Engineer: What is the target?

Analyst: A FabA-like domain protein from Bacteroidales, possibly one domain of a longer chain. The site combines helices, strands and loops, with hydrophobic patches and some charged residues. Every structure and binding effect here is predicted, with no measurement behind it.

Engineer: The target sequence is: MTNYDIKSLIPQREPILLVDALVGVEGDMARTQLTVRRDNSFVGDDGLLAEPGLIEHIAQSASAFAGYKAVEAGASEPPVGYIGEVKKFRCFRCPRVGEELQTTVTFGPEVGGVSLLTGETCVGEETLACTQMKIYVAEGSLL

The starting nanobody is: QVQLQESGGGLVQAGGSLRLSCAASGNIFSLGSVGWYRQAPGKEREFVAAIFISGSTKYADSVKGRFTISRDNAKNTVYLQMNSLKPEDTAVYYCASVFSPYWGQGTQVTVSS

Folding the sequences together gives this model.
Amino acid sequence: MTNYDIKSLIPQREPILLVDALVGVEGDMARTQLTVRRDNSFVGDDGLLAEPGLIEHIAQSASAFAGYKAVEAGASEPPVGYIGEVKKFRCFRCPRVGEELQTTVTFGPEVGGVSLLTGETCVGEETLACTQMKIYVAEGSLL
Amino acid sequence: QVQLQESGGGLVQAGGSLRLSCAASGNIFSLGSVGWYRQAPGKEREFVAAIFISGSTKYADSVKGRFTISRDNAKNTVYLQMNSLKPEDTAVYYCASVFSPYWGQGTQVTVSS
Repeated sequence: MTNYDIKSLIPQREPILLVDALVGVEGDMARTQLTVRRDNSFVGDDGLLAEPGLIEHIAQSASAFAGYKAVEAGASEPPVGYIGEVKKFRCFRCPRVGEELQTTVTFGPEVGGVSLLTGETCVGEETLACTQMKIYVAEGSLL
Repeated sequence: QVQLQESGGGLVQAGGSLRLSCAASGNIFSLGSVGWYRQAPGKEREFVAAIFISGSTKYADSVKGRFTISRDNAKNTVYLQMNSLKPEDTAVYYCASVFSPYWGQGTQVTVSS
């Protein structure tokens, strides 16, 4: 488990904060946790976190990993910039209020300043959603 | 380092309008999800509005019906159109992307009564 408060890793706040914790980091992989609440953005009257909420949850999980890397590198010199583009999103089912999401994000190799992140959201051993996200790693950027 | 840069702030009379811009520096293809936040003197930073990767939007109750967030993908820019401005909207406004976890300088909005 990491010791960082999620609010120190990402800029999102309620009502759009959709990650409870960054629970583990190993190499280019990170795991986050979210327990779905009635008051989360994208939770409808049916008690389900809609697909846009799952996409945002995975994106915020990636941001938390990037924030973790920046803090570990001393905060004064962030290592990368990012661009989020959602590709190949699949939702097998939407989670219900009360379910605990475990999301794994894995940064792929950087090629030409671009990395393909993969994300997978599970409840227990059941996979609920997976996606790819295209990110820009700013090695060739002035800013 | 990719940074988001806020612009478009200024002094306006109550009832007036301003449009804020949030643009990424550098060579970027997409901003992802972008949120606008504001901080008045002596207060904590608060959520104002967001546009998500999906295109869905969310607004704080205090600004619903008055503010509109939008995105121009061709310009890689997010806008906050602020109408019917009130003195309590006076604050420094910040934008933040999911993939840019640092706060910029912000843009000052001052609404005179």

Numbering is sequential along each chain. What about tyrosine in place of the binder's Phe29, tryptophan in place of Phe52 and tyrosine in place of Phe99?

Analyst: On the target, Phe29 touches Ile83, Phe52 meets Ile16, Phe42 and Glu56, and Phe99 lies against Ala59, Tyr82, Ile83, Gly84 and Ile135. This candidate underperforms the start badly in silico, with no reliable pose. Added bulk or polarity may be responsible, but no single mutation can be blamed.

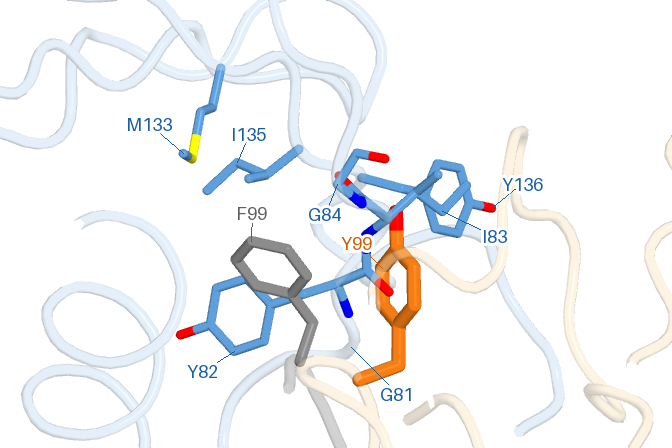
Tyrosine in place of Phe99, overlaid on the earlier pose near Tyr82, Ile83 and Ile135, with the old side chain gray, the new orange and target residues blue. Dashes in these pictures mark polar contacts in a single prediction; some don't hold up in repeat predictions, and the text doesn't count them.

Engineer: And methionine in place of each of Asn27, Phe99 and Ser100?

Analyst: Asn27 has no stable contact, Phe99 occupies that hydrophobic patch, and Ser100 grazes the target's Pro11. The trio outperforms the start in silico and becomes the working design. Met27 and Met100 reach target Tyr82. Met99 contacts Ala62, Ser63, Ala66, Gly81, Ile83 and Phe107, and its backbone hydrogen-bonds to Ser63. Flexible, nonpolar chains may fit better here, though the credit is shared.

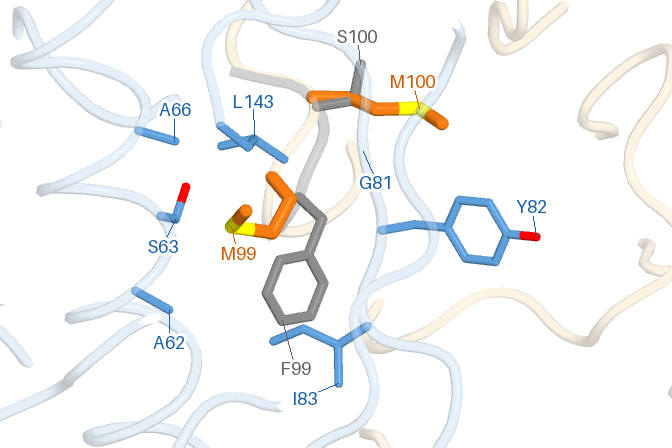
Methionine in place of Phe99 and Ser100, near target Ser63, Tyr82 and Ile83.

Engineer: What of histidine in place of Ser97, with tyrosine in place of Met100?

Analyst: Ser97 brushes the target's Pro11 and Gln12, while Met100 rests on Tyr82. In silico, the pair underperforms the working design. His97 takes over Tyr82, Tyr100 makes little contact, and Met99 loses its hydrogen bond. The two rings may shift CDR3.

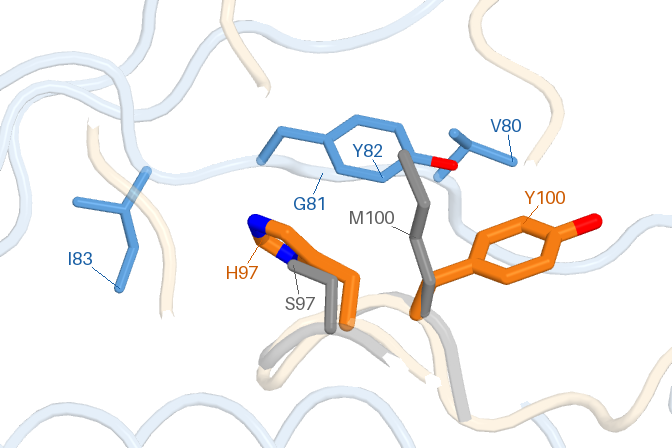
Histidine in place of Ser97 and tyrosine in place of Met100, near target Val80 and Tyr82.

Engineer: Serine in place of Ala50?

Analyst: This CDR2 alanine sits against the target's Ile16. The candidate underperforms in silico. Serine keeps the contact, so perhaps its hydroxyl is poorly accommodated beside a hydrocarbon side chain.

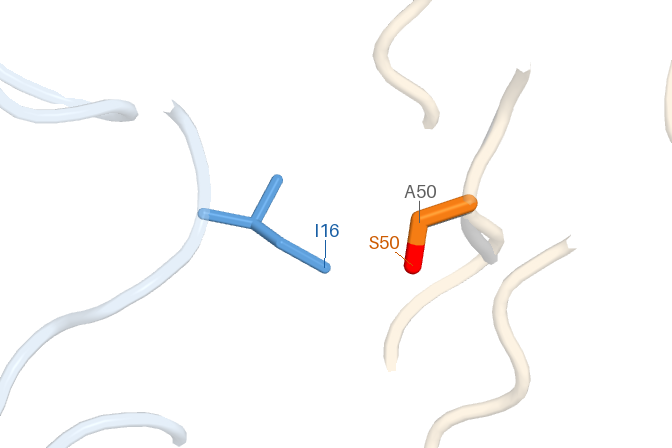
Serine in place of Ala50, beside target Ile16.

Engineer: How does aspartate in place of Val98 fare?

Analyst: Val98, in CDR3, touches the target's Ala59. Aspartate outperforms it in silico and is kept. It hydrogen-bonds to Gln12 and contacts Ile83, while the binder's Met99 gains Ile135. These gains apparently outweigh the like charge of nearby target Glu56.

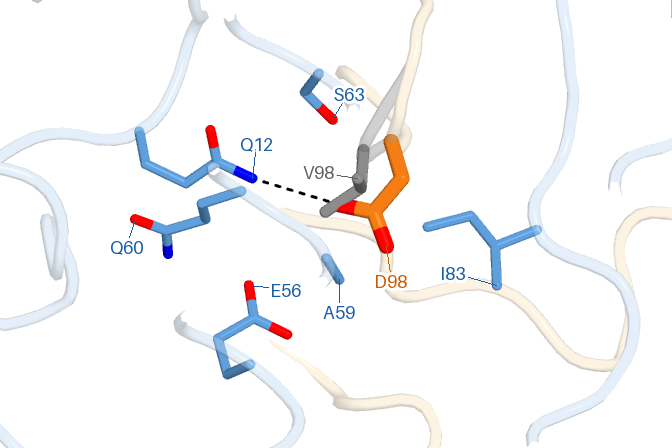
Aspartate in place of Val98, near target Gln12, Glu56 and Ile83.

Engineer: Suppose we have tyrosine in place of Phe52 and asparagine in place of Ile53?

Analyst: Phe52 covers the target's Ile16, Phe42 and Glu56, and Ile53 meets Ile83 and Val86. In silico this underperforms by a wide margin, and no dependable pose emerges. Both mutations add polar groups against largely hydrophobic surface, so either could be costly.

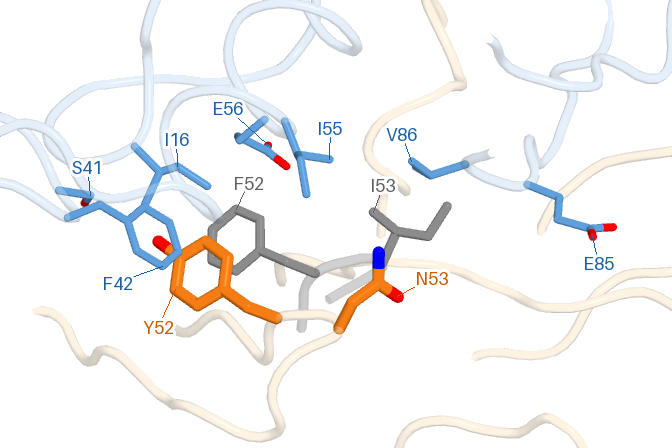
Tyrosine in place of Phe52 and asparagine in place of Ile53, near target Phe42 and Val86.

Engineer: And leucine in place of Ile28, with aspartate in place of Ser33?

Analyst: In CDR1, Ile28 skims the target's Tyr82 and Ser33 hydrogen-bonds to Glu56. The candidate severely underperforms in silico, leaving its placement uncertain. Aspartate would face Glu56 with Asp98 already close, so repulsion is plausible, although leucine may contribute.

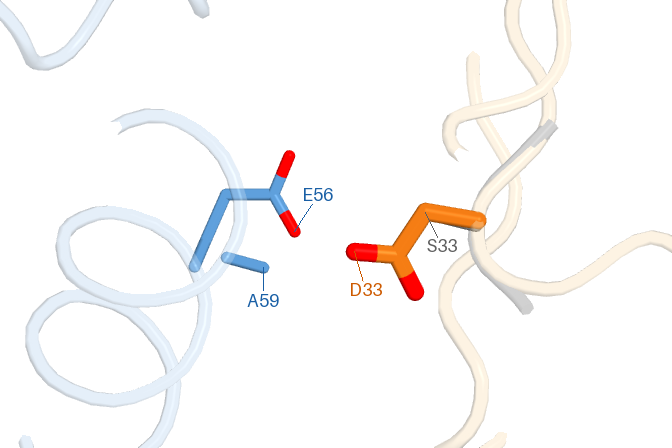
Aspartate in place of Ser33, overlaid on the earlier pose near target Glu56 and Ala59.

Engineer: What about aspartate in place of Ser56?

Analyst: That CDR2 serine leans on the target's Phe42. The mutation outperforms the working design in silico and carries forward. Aspartate keeps the same contact, which explains little. Elsewhere, the binder's Ile28 settles on Tyr82 and its Ser30 hydrogen-bonds to the Gly84 backbone, so the benefit may be indirect.

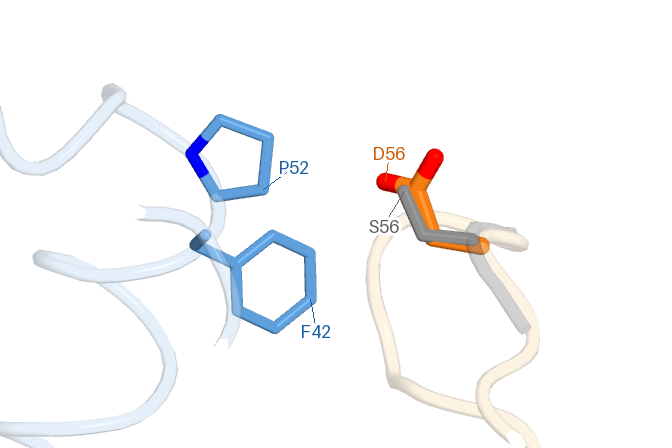
Aspartate in place of Ser56, near target Phe42 and Pro52.

Engineer: Glycine in place of Leu31, together with phenylalanine in place of Tyr102?

Analyst: Leu31 only grazes the target's Tyr82 and Ile83, and Tyr102 touches Pro78. Together the mutations outperform the working design in silico, and both stay. Gly31 makes scant contact, while Phe102 spreads across Ala70, Glu77 and Pro78. Losing the hydroxyl may help the ring settle, or glycine may relax CDR1.

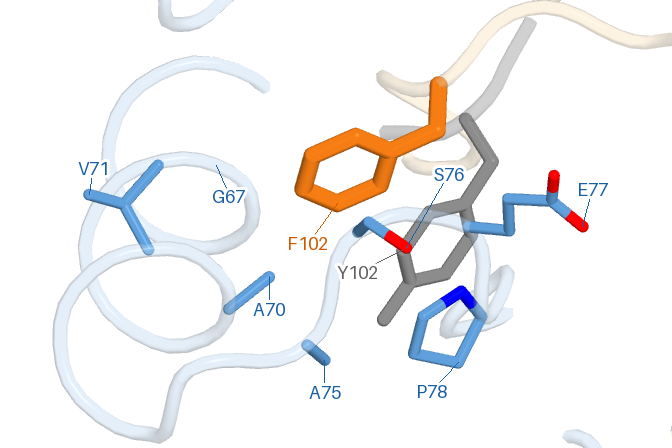
Phenylalanine in place of Tyr102, near target Ala70, Glu77 and Pro78.

Engineer: What happens with asparagine in place of Met27 and proline in place of Phe52?

Analyst: Met27 contacts the target's Tyr82 and Tyr136, and Phe52 still covers Ile16, Phe42 and Glu56. This candidate outperforms in silico and becomes the working design. The restored Asn27 hardly reaches Tyr82, and proline retains Phe42 and Glu56. New hydrogen bonds join the binder's Ile53 backbone to Glu56, and its Lys58 to the Ser41 backbone. Compact, rigid proline may reseat CDR2, though its effect is not isolated.

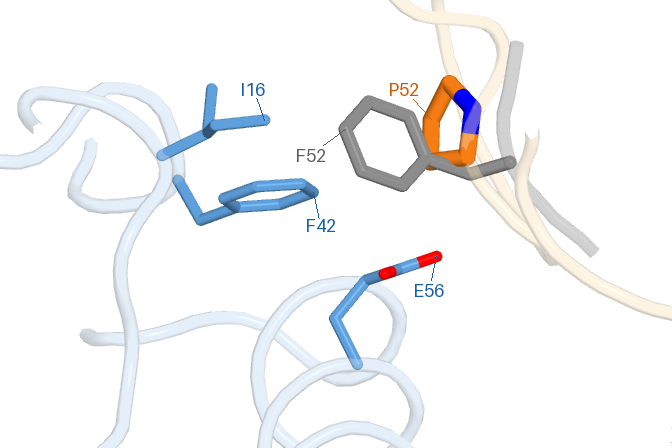
Proline in place of Phe52, near target Ile16, Phe42 and Glu56.

Engineer: And glycine in place of Phe102?

Analyst: The ring now lies against the target's Ala70, Val71, Ala75, Ser76 and Glu77. Glycine underperforms it drastically in silico, with no trustworthy pose. Removing the side chain probably costs an anchor and loosens CDR3.

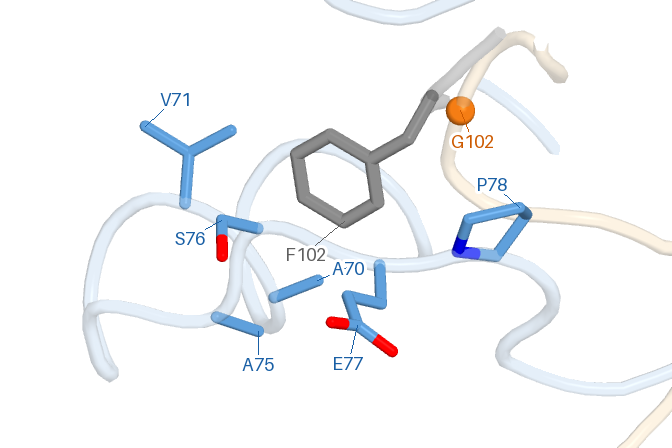
Glycine in place of Phe102, overlaid on the earlier pose near target Ala70, Val71 and Glu77.

Engineer: Serine in place of Met100?

Analyst: Met100 now rests on the target's Pro79. Returning to serine underperforms in silico. It only brushes Pro11 and Pro78, suggesting that methionine's nonpolar reach is useful.

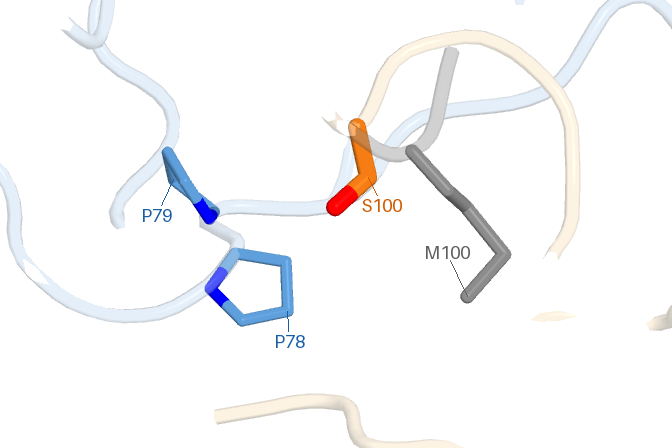
Serine in place of Met100, near target Pro78 and Pro79.

Engineer: How about asparagine in place of Ser30, with arginine in place of Ser33?

Analyst: Both touch the target lightly, Ser30 at Gly84 and Ser33 at Gln12 and Glu56. In silico, the combination underperforms. Asn30 remains peripheral, and Arg33 forms a salt bridge with Glu56. However, the backbone hydrogen bonds from binder Gly32 to Ile83 and from binder Ile53 to Glu56 disappear, which may cost more.

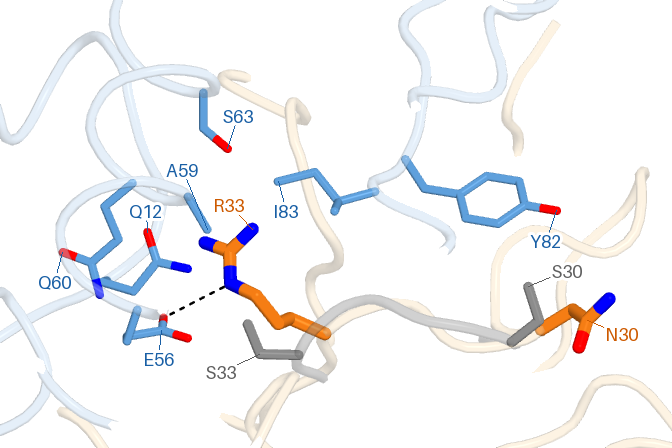
Asparagine in place of Ser30 and arginine in place of Ser33, near target Glu56 and Tyr82.

Engineer: Lysine in place of Gly31 and arginine in place of Asp98?

Analyst: Gly31 skims the target's Ile83, Gly84 and Glu85, while Asp98 bonds to Gln12 and contacts Ile83 near Glu56. The candidate falls far behind, underperforming in silico. Lys31 forms a salt bridge with Glu85 and the Arg98 backbone bonds to Ser63, but the Gln12 bond and those same two backbone bonds vanish. Either long side chain may displace the loops.

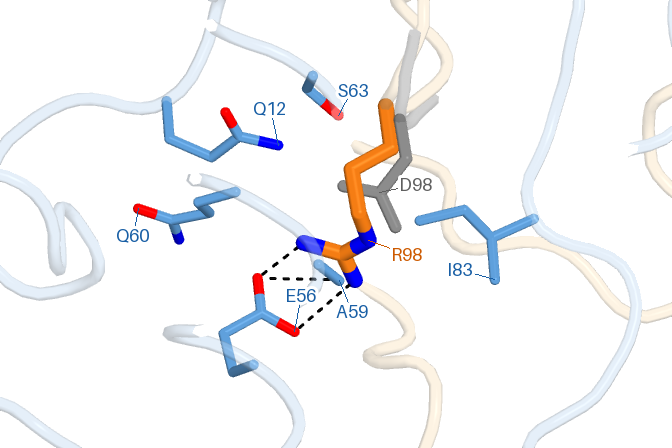
Arginine in place of Asp98, near target Gln12, Glu56 and Ser63.

Engineer: And arginine in place of Ser33 by itself?

Analyst: Ser33 has only its light contact with the target's Gln12 and Glu56. Arginine alone also underperforms in silico. The Glu56 salt bridge forms again and both backbone bonds are lost again, so arginine suffices for that trade, probably through its bulk.

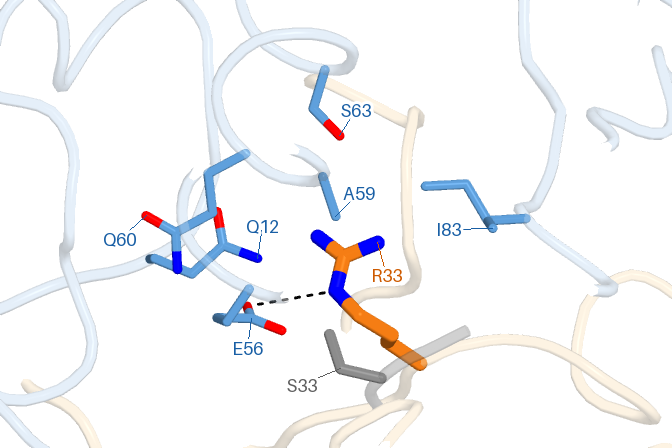
Arginine in place of Ser33, near target Glu56 and Ala59.

Engineer: Which design is best overall?

Analyst: The working design with Gly31, Pro52, Asp56, Asp98, Met99, Met100 and Phe102. It greatly outperforms the start in silico, with a confidently predicted interface. Its sequence is: QVQLQESGGGLVQAGGSLRLSCAASGNIFSGGSVGWYRQAPGKEREFVAAIPISGDTKYADSVKGRFTISRDNAKNTVYLQMNSLKPEDTAVYYCASDMMPFWGQGTQVTVSS

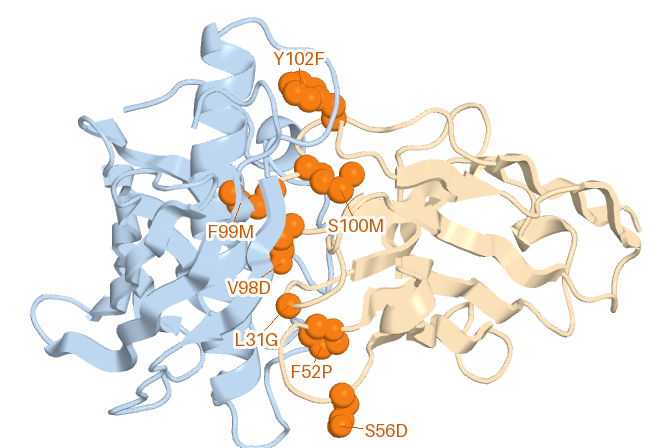
The final complex, target pale blue and binder pale orange, with side chains that differ from the start as orange spheres.

Engineer: What does this target want from a binder?

Analyst: The predictions favor a CDR3 with flexible, nonpolar Met99 among the target's Ala62, Ile83, Phe107 and Ile135, Met100 on Pro79, and aromatic Phe102 against Ala70 and Val71. Asp98 supplies a hydrogen bond to Gln12.

In the binder's CDR2, they favor alanine at 50, aspartate at 56 and, on evidence from paired mutations, compact Pro52 and hydrophobic Ile53. Small, neutral residues at 31 and 33 appear to preserve the backbone bonds to the target's Ile83 and Glu56.

They argue against stripping the side chains at 100 or 102, adding polarity at 50, placing charge at 33, or gaining salt bridges at the expense of backbone hydrogen bonds.